The surface that this antibody Fv covers on ribosomal protein L7Ae from Eubacteriales is built from a short strand, neighbouring helices and their loops. It mixes nonpolar patches of valine and leucine with lysines and acidic side chains.

Target sequence: MNQNLKNFYQLLGLSLRAGKLVVGETLCQKAIRMRKAKLVIISEEASPNTLKKFVNMCKYYKTDYVVVGSKEMLGRAVGKGSRTVLAVTDEGLKEALLKQLQNSEMPVRG

Starting binder: VH: QVQLVQSGAEVKKPGASVKVSCKASGYRFRVSDMNWVRQAPGQGLEWMGWILPLISETNYAQKVQGRVTMTADTSTSTAYMDLRSLRSDDTAVYYCARTSQRLLWYGLDVWGQGTTVTVSS VL: DIVMTQTPLSLSVTPGQPASISCKSSQSLLLYNGSNALYWYLQKPGQPPQLLIYKASNRFSGVPDRFSGSGSGTDFTLKISRVEAEDVGIYYCMQQYDEPITFGQGTKVEIK

Co-folded model of the target and the binder:
């Protein structure tokens, strides 16, 4: 796993400790509907129904989302067992998280 | 680097079908929407729809609903657009374009080179 | 569907002179975080469209600083401070606020 992805998961853990991360499908749905969610993180292992539900919700409420990581990796990042959906509620932490994902997709060059 | 490479030009008769391919590289193909946009000669850009490869979820523009099928092969990172019952007004350049993973960030940030489809009797 | 209207549809510019293109949407593109789901593209002759400006005012990577975008809600402007020969082509605004994704009619920019 490259360093940018490691940093992404570390930052998720920091987001939870800062009180800026919502964990689980029900609480994430509420955060989206209340427009408190700034970035929704959906596991690549989410069921097709779960993925469709959250992608469609995010499109409707104009909320940014990413599909990334296994349920296990997302769970470990927040000190829990397997997790399918997380929501970041802070714009600054959203931008930092997305920067790590963007950099993980860039060519590895100095 | 992100690249989208499309199949070559096609000439078809009215009533035939065409299937255009778009091979992606350099990004996580499975989790990003692949869009199809067409441009008739001397005309503007018309969005046709998208596919999310991971779950084969699609959304088609109403104008082509019922005549188009979008598919994706995640093992080859290739998207396909199949347009049936071709008419002369389907003559256009067809582009694939990805939505950045952040739907509301960069928009359609990488485009294929285009595939010219000519429909004539 | 959100209708995108560009003016002018054609622009002939003396090299080195500024150019300005207006794009109006039939409804607000303003997101709750203060950004706009409005994008500008250039299609050079014989090429696919290329992204210039995202979220109304941000230059995409590699885009020269002579390009700038402004506006909010329903009214948006693309400006080119000094038009160069390589800037010739058709400029489109695009919204990604709602599906279907829609484009303006295009503005053809030529050098006179």
């Amino acid at each position: 796993m490259n360093q940018n992805l490691k940093n992404f998961y570390q930052l998720l853990g920091l987001s939870l400790r800062a009180g800026k991360l919502v964990v689980g499908e029900t609480l994430c749905q509420k955060a989206i509907r209340m427009r408190k969610a700034k970035l929704v993180i959906i596991s690549e292992e989410a069921s097709p129904n779960t993925l469709k539900k959250f992608v469609n919700m995010c499109k409707y409420y104009k909320t940014d989302y990413v599909v990334v990581g296994s349920k296990e990796m997302l769970g470990r990042a927040v000190g829990k067992g397997s997790r399918t959906v997380l929501a970041v509620t802070d714009e600054g932490l959203k931008e930092a998280l997305l920067k790590q994902l963007q950099n993980s997709e860039m060519p590895v060059r100095g | 680097q992100v690249q989208l490479v499309q199949s070559g030009a096609e000439v078809k008769k009215p009533g035939a079908s065409v299937k255009v391919s778009c091979k992606a590289s350099g990004y996580r193909f499975r989790v990003s929407d692949m869009n199809w946009v067409r441009q008739a000669p001397g005309q503007g850009l018309e969005w046709m729809g998208w596919i999310l490869p991971l779950i084969s979820e699609t959304n088609y523009a109403q104008k082509v609903q019922g005549r188009v099928t979008m598919t994706a092969d995640t093992s080859t990172s290739t998207a396909y657009m199949d347009l049936r019952s071709l008419r002369s007004d389907d003559t256009a350049v067809y582009y694939c374009a990805r939505t950045s993973q952040r739907l509301l960030w960069y928009g359609l940030d990488v485009w294929g080179q285009g595939t010219t489809v000519t429909v004539s009797s | 569907d959100i209708v995108m209207t560009q003016t002018p549809l054609s622009l002939s510019v003396t090299p080195g002179q500024p150019a300005s293109i207006s794009c109006k949407s039939s409804q607000s593109l303003l997101l709750y975080n203060g950004s706009n789901a409005l994008y500008w593209y250039l299609q050079k002759p014989g090429q696919p469209p290329q992204l210039l400006i995202y979220k109304a005012s941000n230059r995409f990577s590699g885009v020269p600083d002579r390009f700038s975008g402004s506006g909010s809600g329903t009214d948006f402007t693309l400006k080119i401070s000094r038009v160069e020969a390589e800037d010739v082509g058709i400029y489109y605004c695009m919204q990604q606020y709602d599906e279907p994704i829609t484009f303006g009619q295009g503005t053809k920019v030529e050098i006179k």

All structures and binding effects described here are model predictions, not experimental findings. Numbering runs sequentially along each chain, and binder residues are marked VH or VL.

At the outset, VH Arg30 pairs with target Glu44, while VH Asp33, VH Glu57 and VL Asp98 pair with target Lys59, Lys52 and Lys62, respectively. Each variant is made from the best design so far, the incumbent, and compared with it.

By the model's reckoning, the VH Asp33His + VH Gln101Tyr variant is about as good a binder as the incumbent, which stays. The histidine gives up the salt bridge to target Lys59. The tyrosine exchanges contacts with target strand residues Val66 and Val67 for helix contacts, lying against Leu101 and Gln102 and hydrogen-bonding to the Leu98 backbone. Losses and gains may cancel.

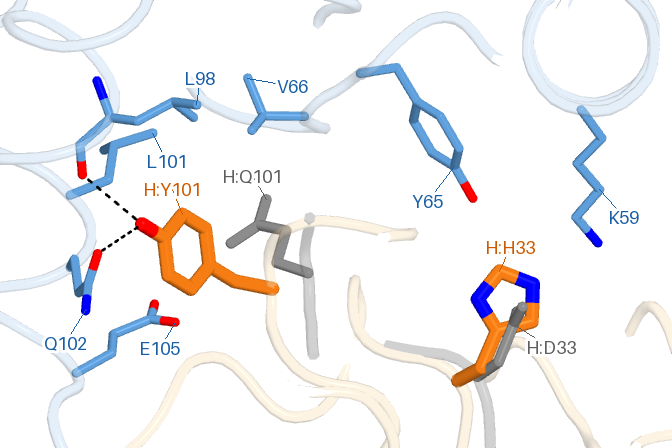
VH Asp33His + VH Gln101Tyr near target Lys59, Tyr65, Leu101 and Gln102, with old side chains gray, new ones orange and target residues blue. Throughout, dashed lines are the polar contacts of just the one model drawn; a bond that most other predictions lack is treated as absent in the text.

VH Gln101Leu yields a binder predicted to grip the target about as firmly as the incumbent. Leucine cannot make glutamine's hydrogen bond to the target Val67 backbone, but it settles against target Leu101 and Gln102, apparently an even trade. The change is not kept.

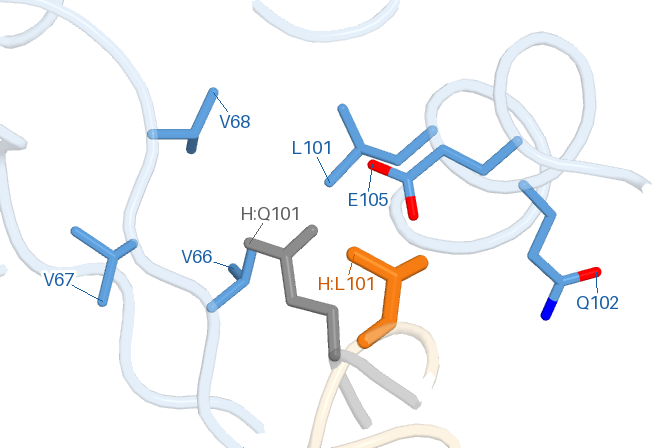
VH Gln101Leu with target Val66, Val67, Leu101 and Gln102.

The modelled complex with the VH Arg30Ile + VH Arg98Gly variant is far less tight than the incumbent's. Isoleucine cannot replace the salt bridge to target Glu44, and glycine removes a side chain that only grazes target Glu105 but may support its own loop. The model cannot place this binder reliably, so the cause remains uncertain.

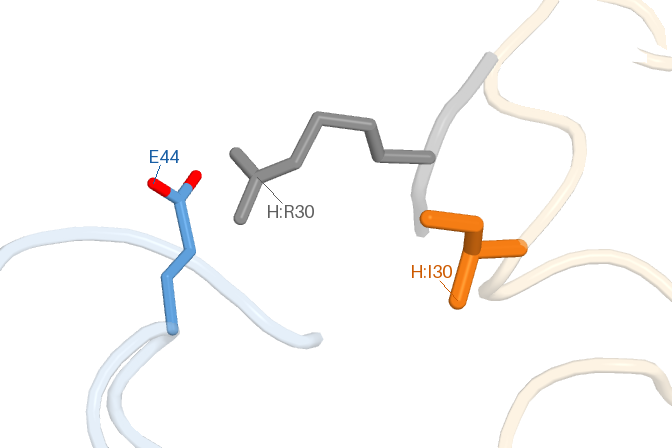
VH Arg30Ile beside target Glu44.

The model rates VH Asp33Phe + VH Leu104Arg a weaker binder than the incumbent. Phenylalanine forfeits the pairing with target Lys59 for only glancing contacts, and arginine rests on target Tyr65 where leucine meets Lys62. VH Leu103 also loses its contact with target Lys59. Extra positive charge may suit this lysine-rich patch poorly.

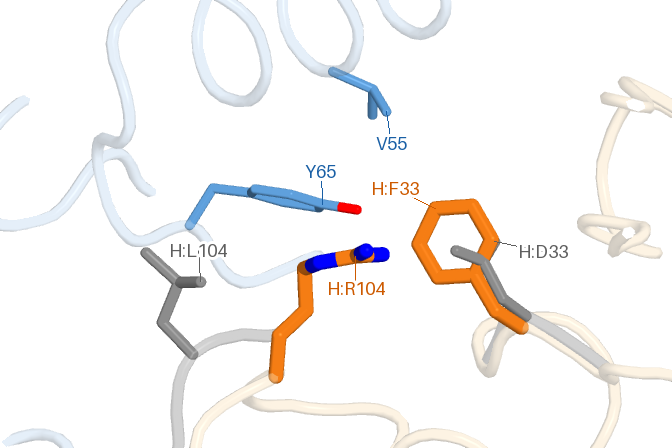
VH Asp33Phe + VH Leu104Arg near target Val55 and Tyr65, with the old binder superposed on the new pose.

VH Tyr27His + VL Tyr97Ser yields a binder expected to grip less firmly than the incumbent. VL Tyr97 lies against target Lys62 and hydrogen-bonds to it through the backbone, whereas VH Tyr27 has no stable contact. Losing the ring beside the lysine is a plausible cost, though the variant's binding geometry is uncertain.

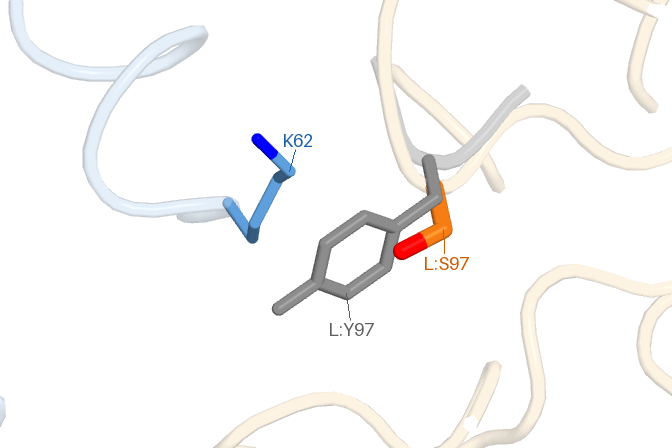
VL Tyr97Ser beside target Lys62.

The complex with VH Asp33Val + VH Glu57Asp is computed to be about as tight as the incumbent's, and neither change is kept. The shorter acid still reaches target Lys52. Valine drops the salt bridge to target Lys59, which suggests that this pairing is dispensable.

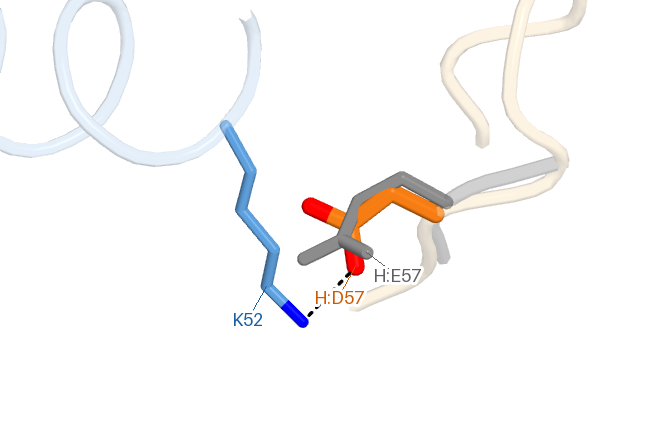
VH Glu57Asp beside target Lys52.

By the model's reckoning, VH Leu104Lys + VL Asp98Lys is a far weaker binder than the incumbent. Both original residues engage target Lys62, one by nonpolar contact and one by charge. No dependable bound structure emerges, but bringing two lysines toward a third would be expected to cause repulsion.

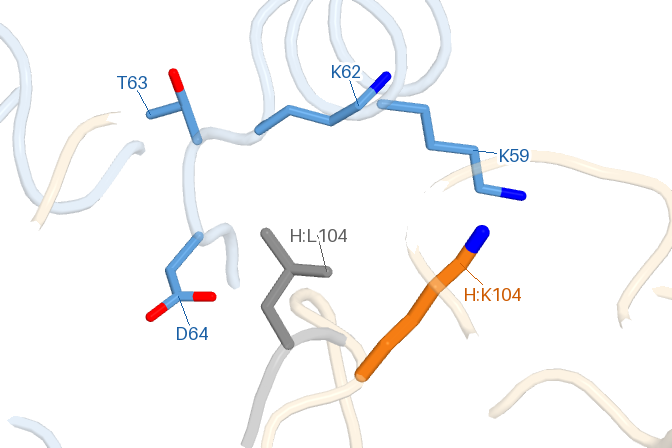
VH Leu104Lys near target Lys59, Lys62 and Asp64, with the variant superposed on the earlier design's pose.

VH Glu57Leu + VH Arg102Gly yields a binder predicted to grip more firmly, and it becomes the incumbent. Leucine surrenders the salt bridge to target Lys52 but still lies along that side chain and also reaches Val55. Glycine removes an arginine that pairs with target Asp64 and Glu95 yet sits close to the like charge of Lys94. Elsewhere, VL Tyr32 gains a hydrogen bond to target Arg35. Added nonpolar contact, relieved repulsion or a freer loop could each outweigh the lost salt bridges.

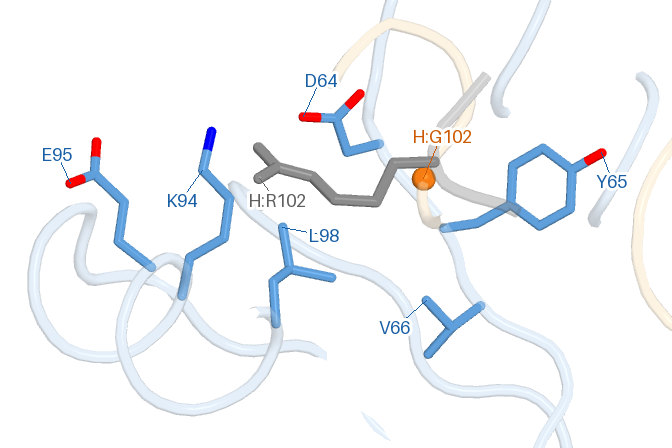
VH Arg102Gly among target Asp64, Tyr65, Lys94 and Glu95.

The modelled complex with VH Val31Trp is far less tight than the incumbent's. Tryptophan touches target Glu44 and Val67 just as valine does, but neighbouring VH Arg30 loses its salt bridge to Glu44. The large ring probably crowds a site sized for a small side chain.

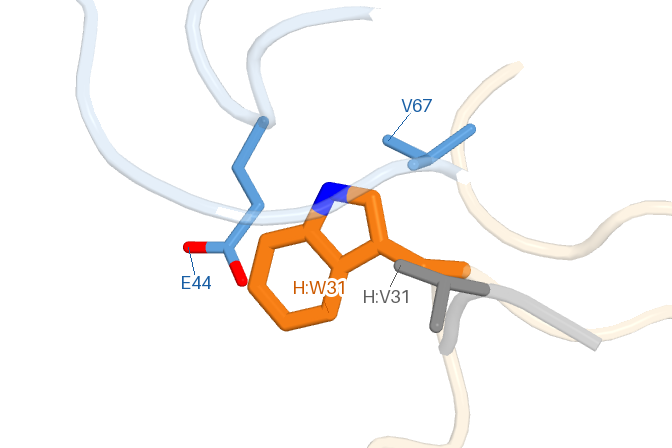
VH Val31Trp with target Glu44 and Val67.

The model judges VH Tyr27Arg + VH Leu54Asp a far weaker binder than the incumbent. The arginine finds no lasting partner, where tyrosine only brushes target Glu105. Aspartate takes leucine's place against target Leu51, and the likely penalty is stripping water from a charge to set it on a nonpolar surface.

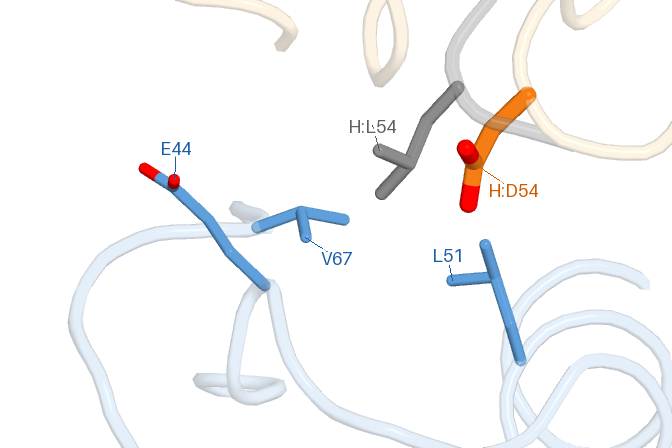
VH Leu54Asp near target Glu44, Leu51 and Val67.

VH Arg30Tyr + VH Arg98Ile yields a binder expected to hold the target less firmly than the incumbent. Tyrosine touches target Glu44 and hydrogen-bonds to it, but supplies no countercharge, and VH Val31 loses contact with that glutamate. VH position 98 has no stable target contact before or after, though an indirect effect is possible.

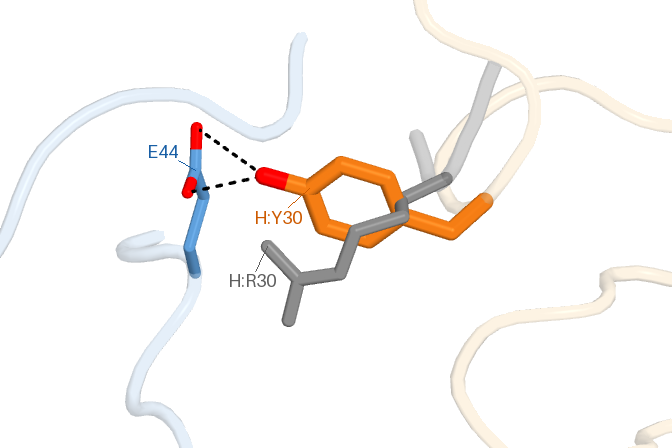
VH Arg30Tyr beside target Glu44.

The complex with VH Leu54Ile + VH Gln101Leu is predicted to be tighter, and this variant becomes the incumbent. Isoleucine keeps the contact with target Leu51 and adds Glu44. VH Gln101, by now lying against target Leu101 and hydrogen-bonded to Glu105, gives way to a leucine resting on target Leu101 and Gln102. VH Leu52 and VH Leu104 pick up target Val55 and Lys62, respectively. Since VH Gln101Leu alone is neutral in the starting design, the gain may come from the isoleucine, the combination or the altered loop context.

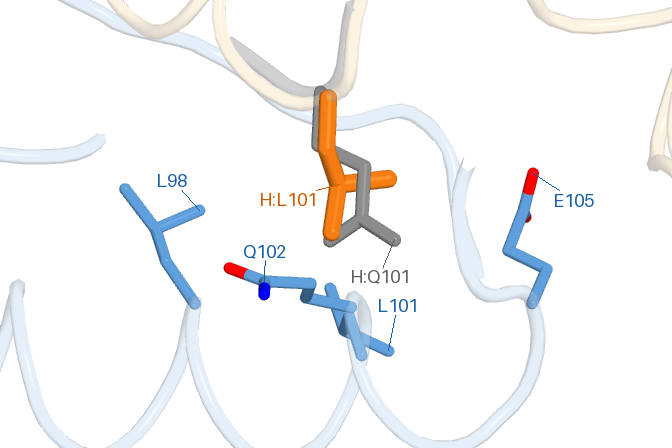
VH Gln101Leu with target Leu98, Leu101, Gln102 and Glu105.

By the model's reckoning, VL Tyr32Pro binds about as well as the incumbent, which stays. Proline barely reaches target Arg35, losing tyrosine's hydrogen bond and close contact there, so those interactions seem to contribute little.

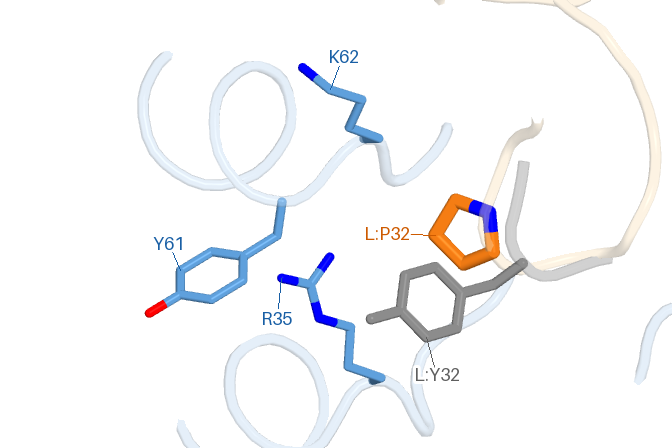
VL Tyr32Pro near target Arg35, Tyr61 and Lys62.

VL Tyr32Arg + VL Phe60Met yields a binder with about the incumbent's computed grip, and is not carried forward. The arginine loses tyrosine's hydrogen bond to target Arg35 and sets a like charge against it, perhaps offset by a new bond to the target Tyr61 backbone. VL position 60 makes no stable contact in either form.

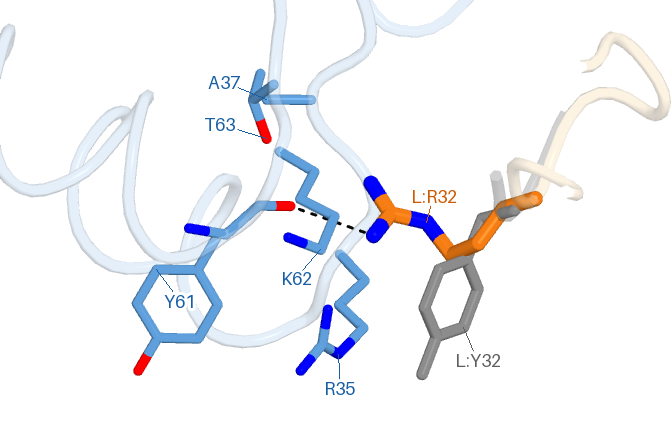
VL Tyr32Arg near target Arg35, Ala37 and Tyr61.

The modelled complex with VH Tyr106Lys is tighter than the incumbent's, and the change is kept. Lysine retains a hydrogen bond to target Gln102 without the ring's packing. VH Trp105 now lies against target Lys99 and Gln102, and VH Gly102 forms a backbone-to-backbone hydrogen bond with target Tyr65, while VH Leu103 loses its bond to target Asp64. Removing the ring may let the loop settle more closely.

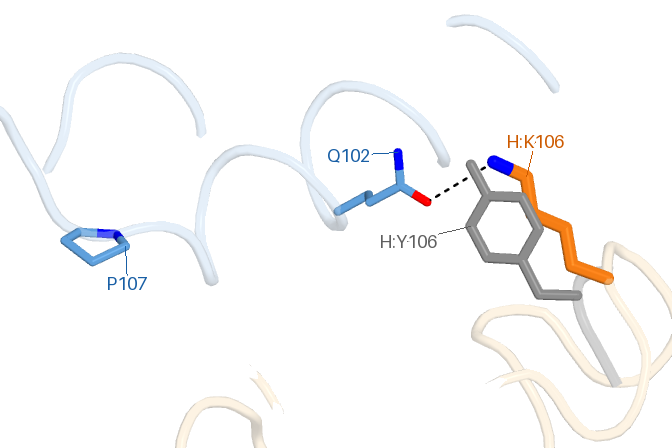
VH Tyr106Lys with target Gln102 and Pro107.

The best design overall carries Leu54Ile + Glu57Leu + Gln101Leu + Arg102Gly + Tyr106Lys, all in VH, and is predicted to bind far better than the start.

Final binder: VH: QVQLVQSGAEVKKPGASVKVSCKASGYRFRVSDMNWVRQAPGQGLEWMGWILPIISLTNYAQKVQGRVTMTADTSTSTAYMDLRSLRSDDTAVYYCARTSLGLLWKGLDVWGQGTTVTVSS VL: DIVMTQTPLSLSVTPGQPASISCKSSQSLLLYNGSNALYWYLQKPGQPPQLLIYKASNRFSGVPDRFSGSGSGTDFTLKISRVEAEDVGIYYCMQQYDEPITFGQGTKVEIK

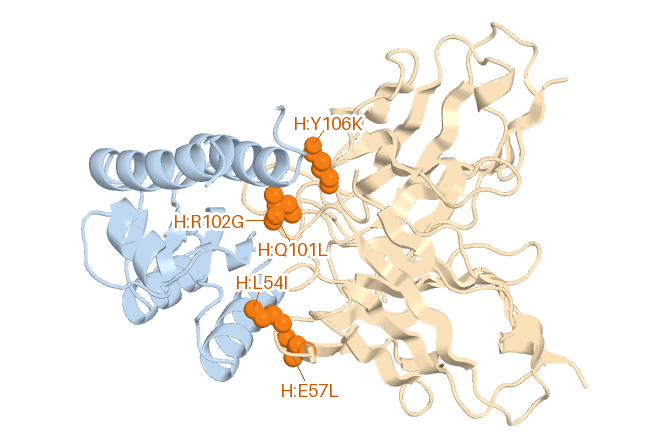
The final complex, with the target pale blue, the binder pale orange and side chains that differ from the start as orange spheres.

On this target, the predictions favor nonpolar contact supported by a few charge pairs, although paired changes leave many individual contributions unresolved. Aliphatic side chains at VH 52, 54, 55 and 57 cover the target helix around Leu51 and Val55. In the third VH loop, the preferred set is Leu101 and Trp105 against the target helix bearing Gln102, a slender hydrogen-bond donor at 106, and glycine at 102 beside the strand. Target Glu44 appears best served by VH Arg30 with a small neighbour at VH 31, and target Lys62 by VH Leu104, VL Tyr97 and VL Asp98. VH 33 and VL 32 are more forgiving. The features to avoid appear to be bulk at VH 31, an acid at VH 54, positive charge around target Lys62, and the joint loss of VH Arg30 and VH Arg98.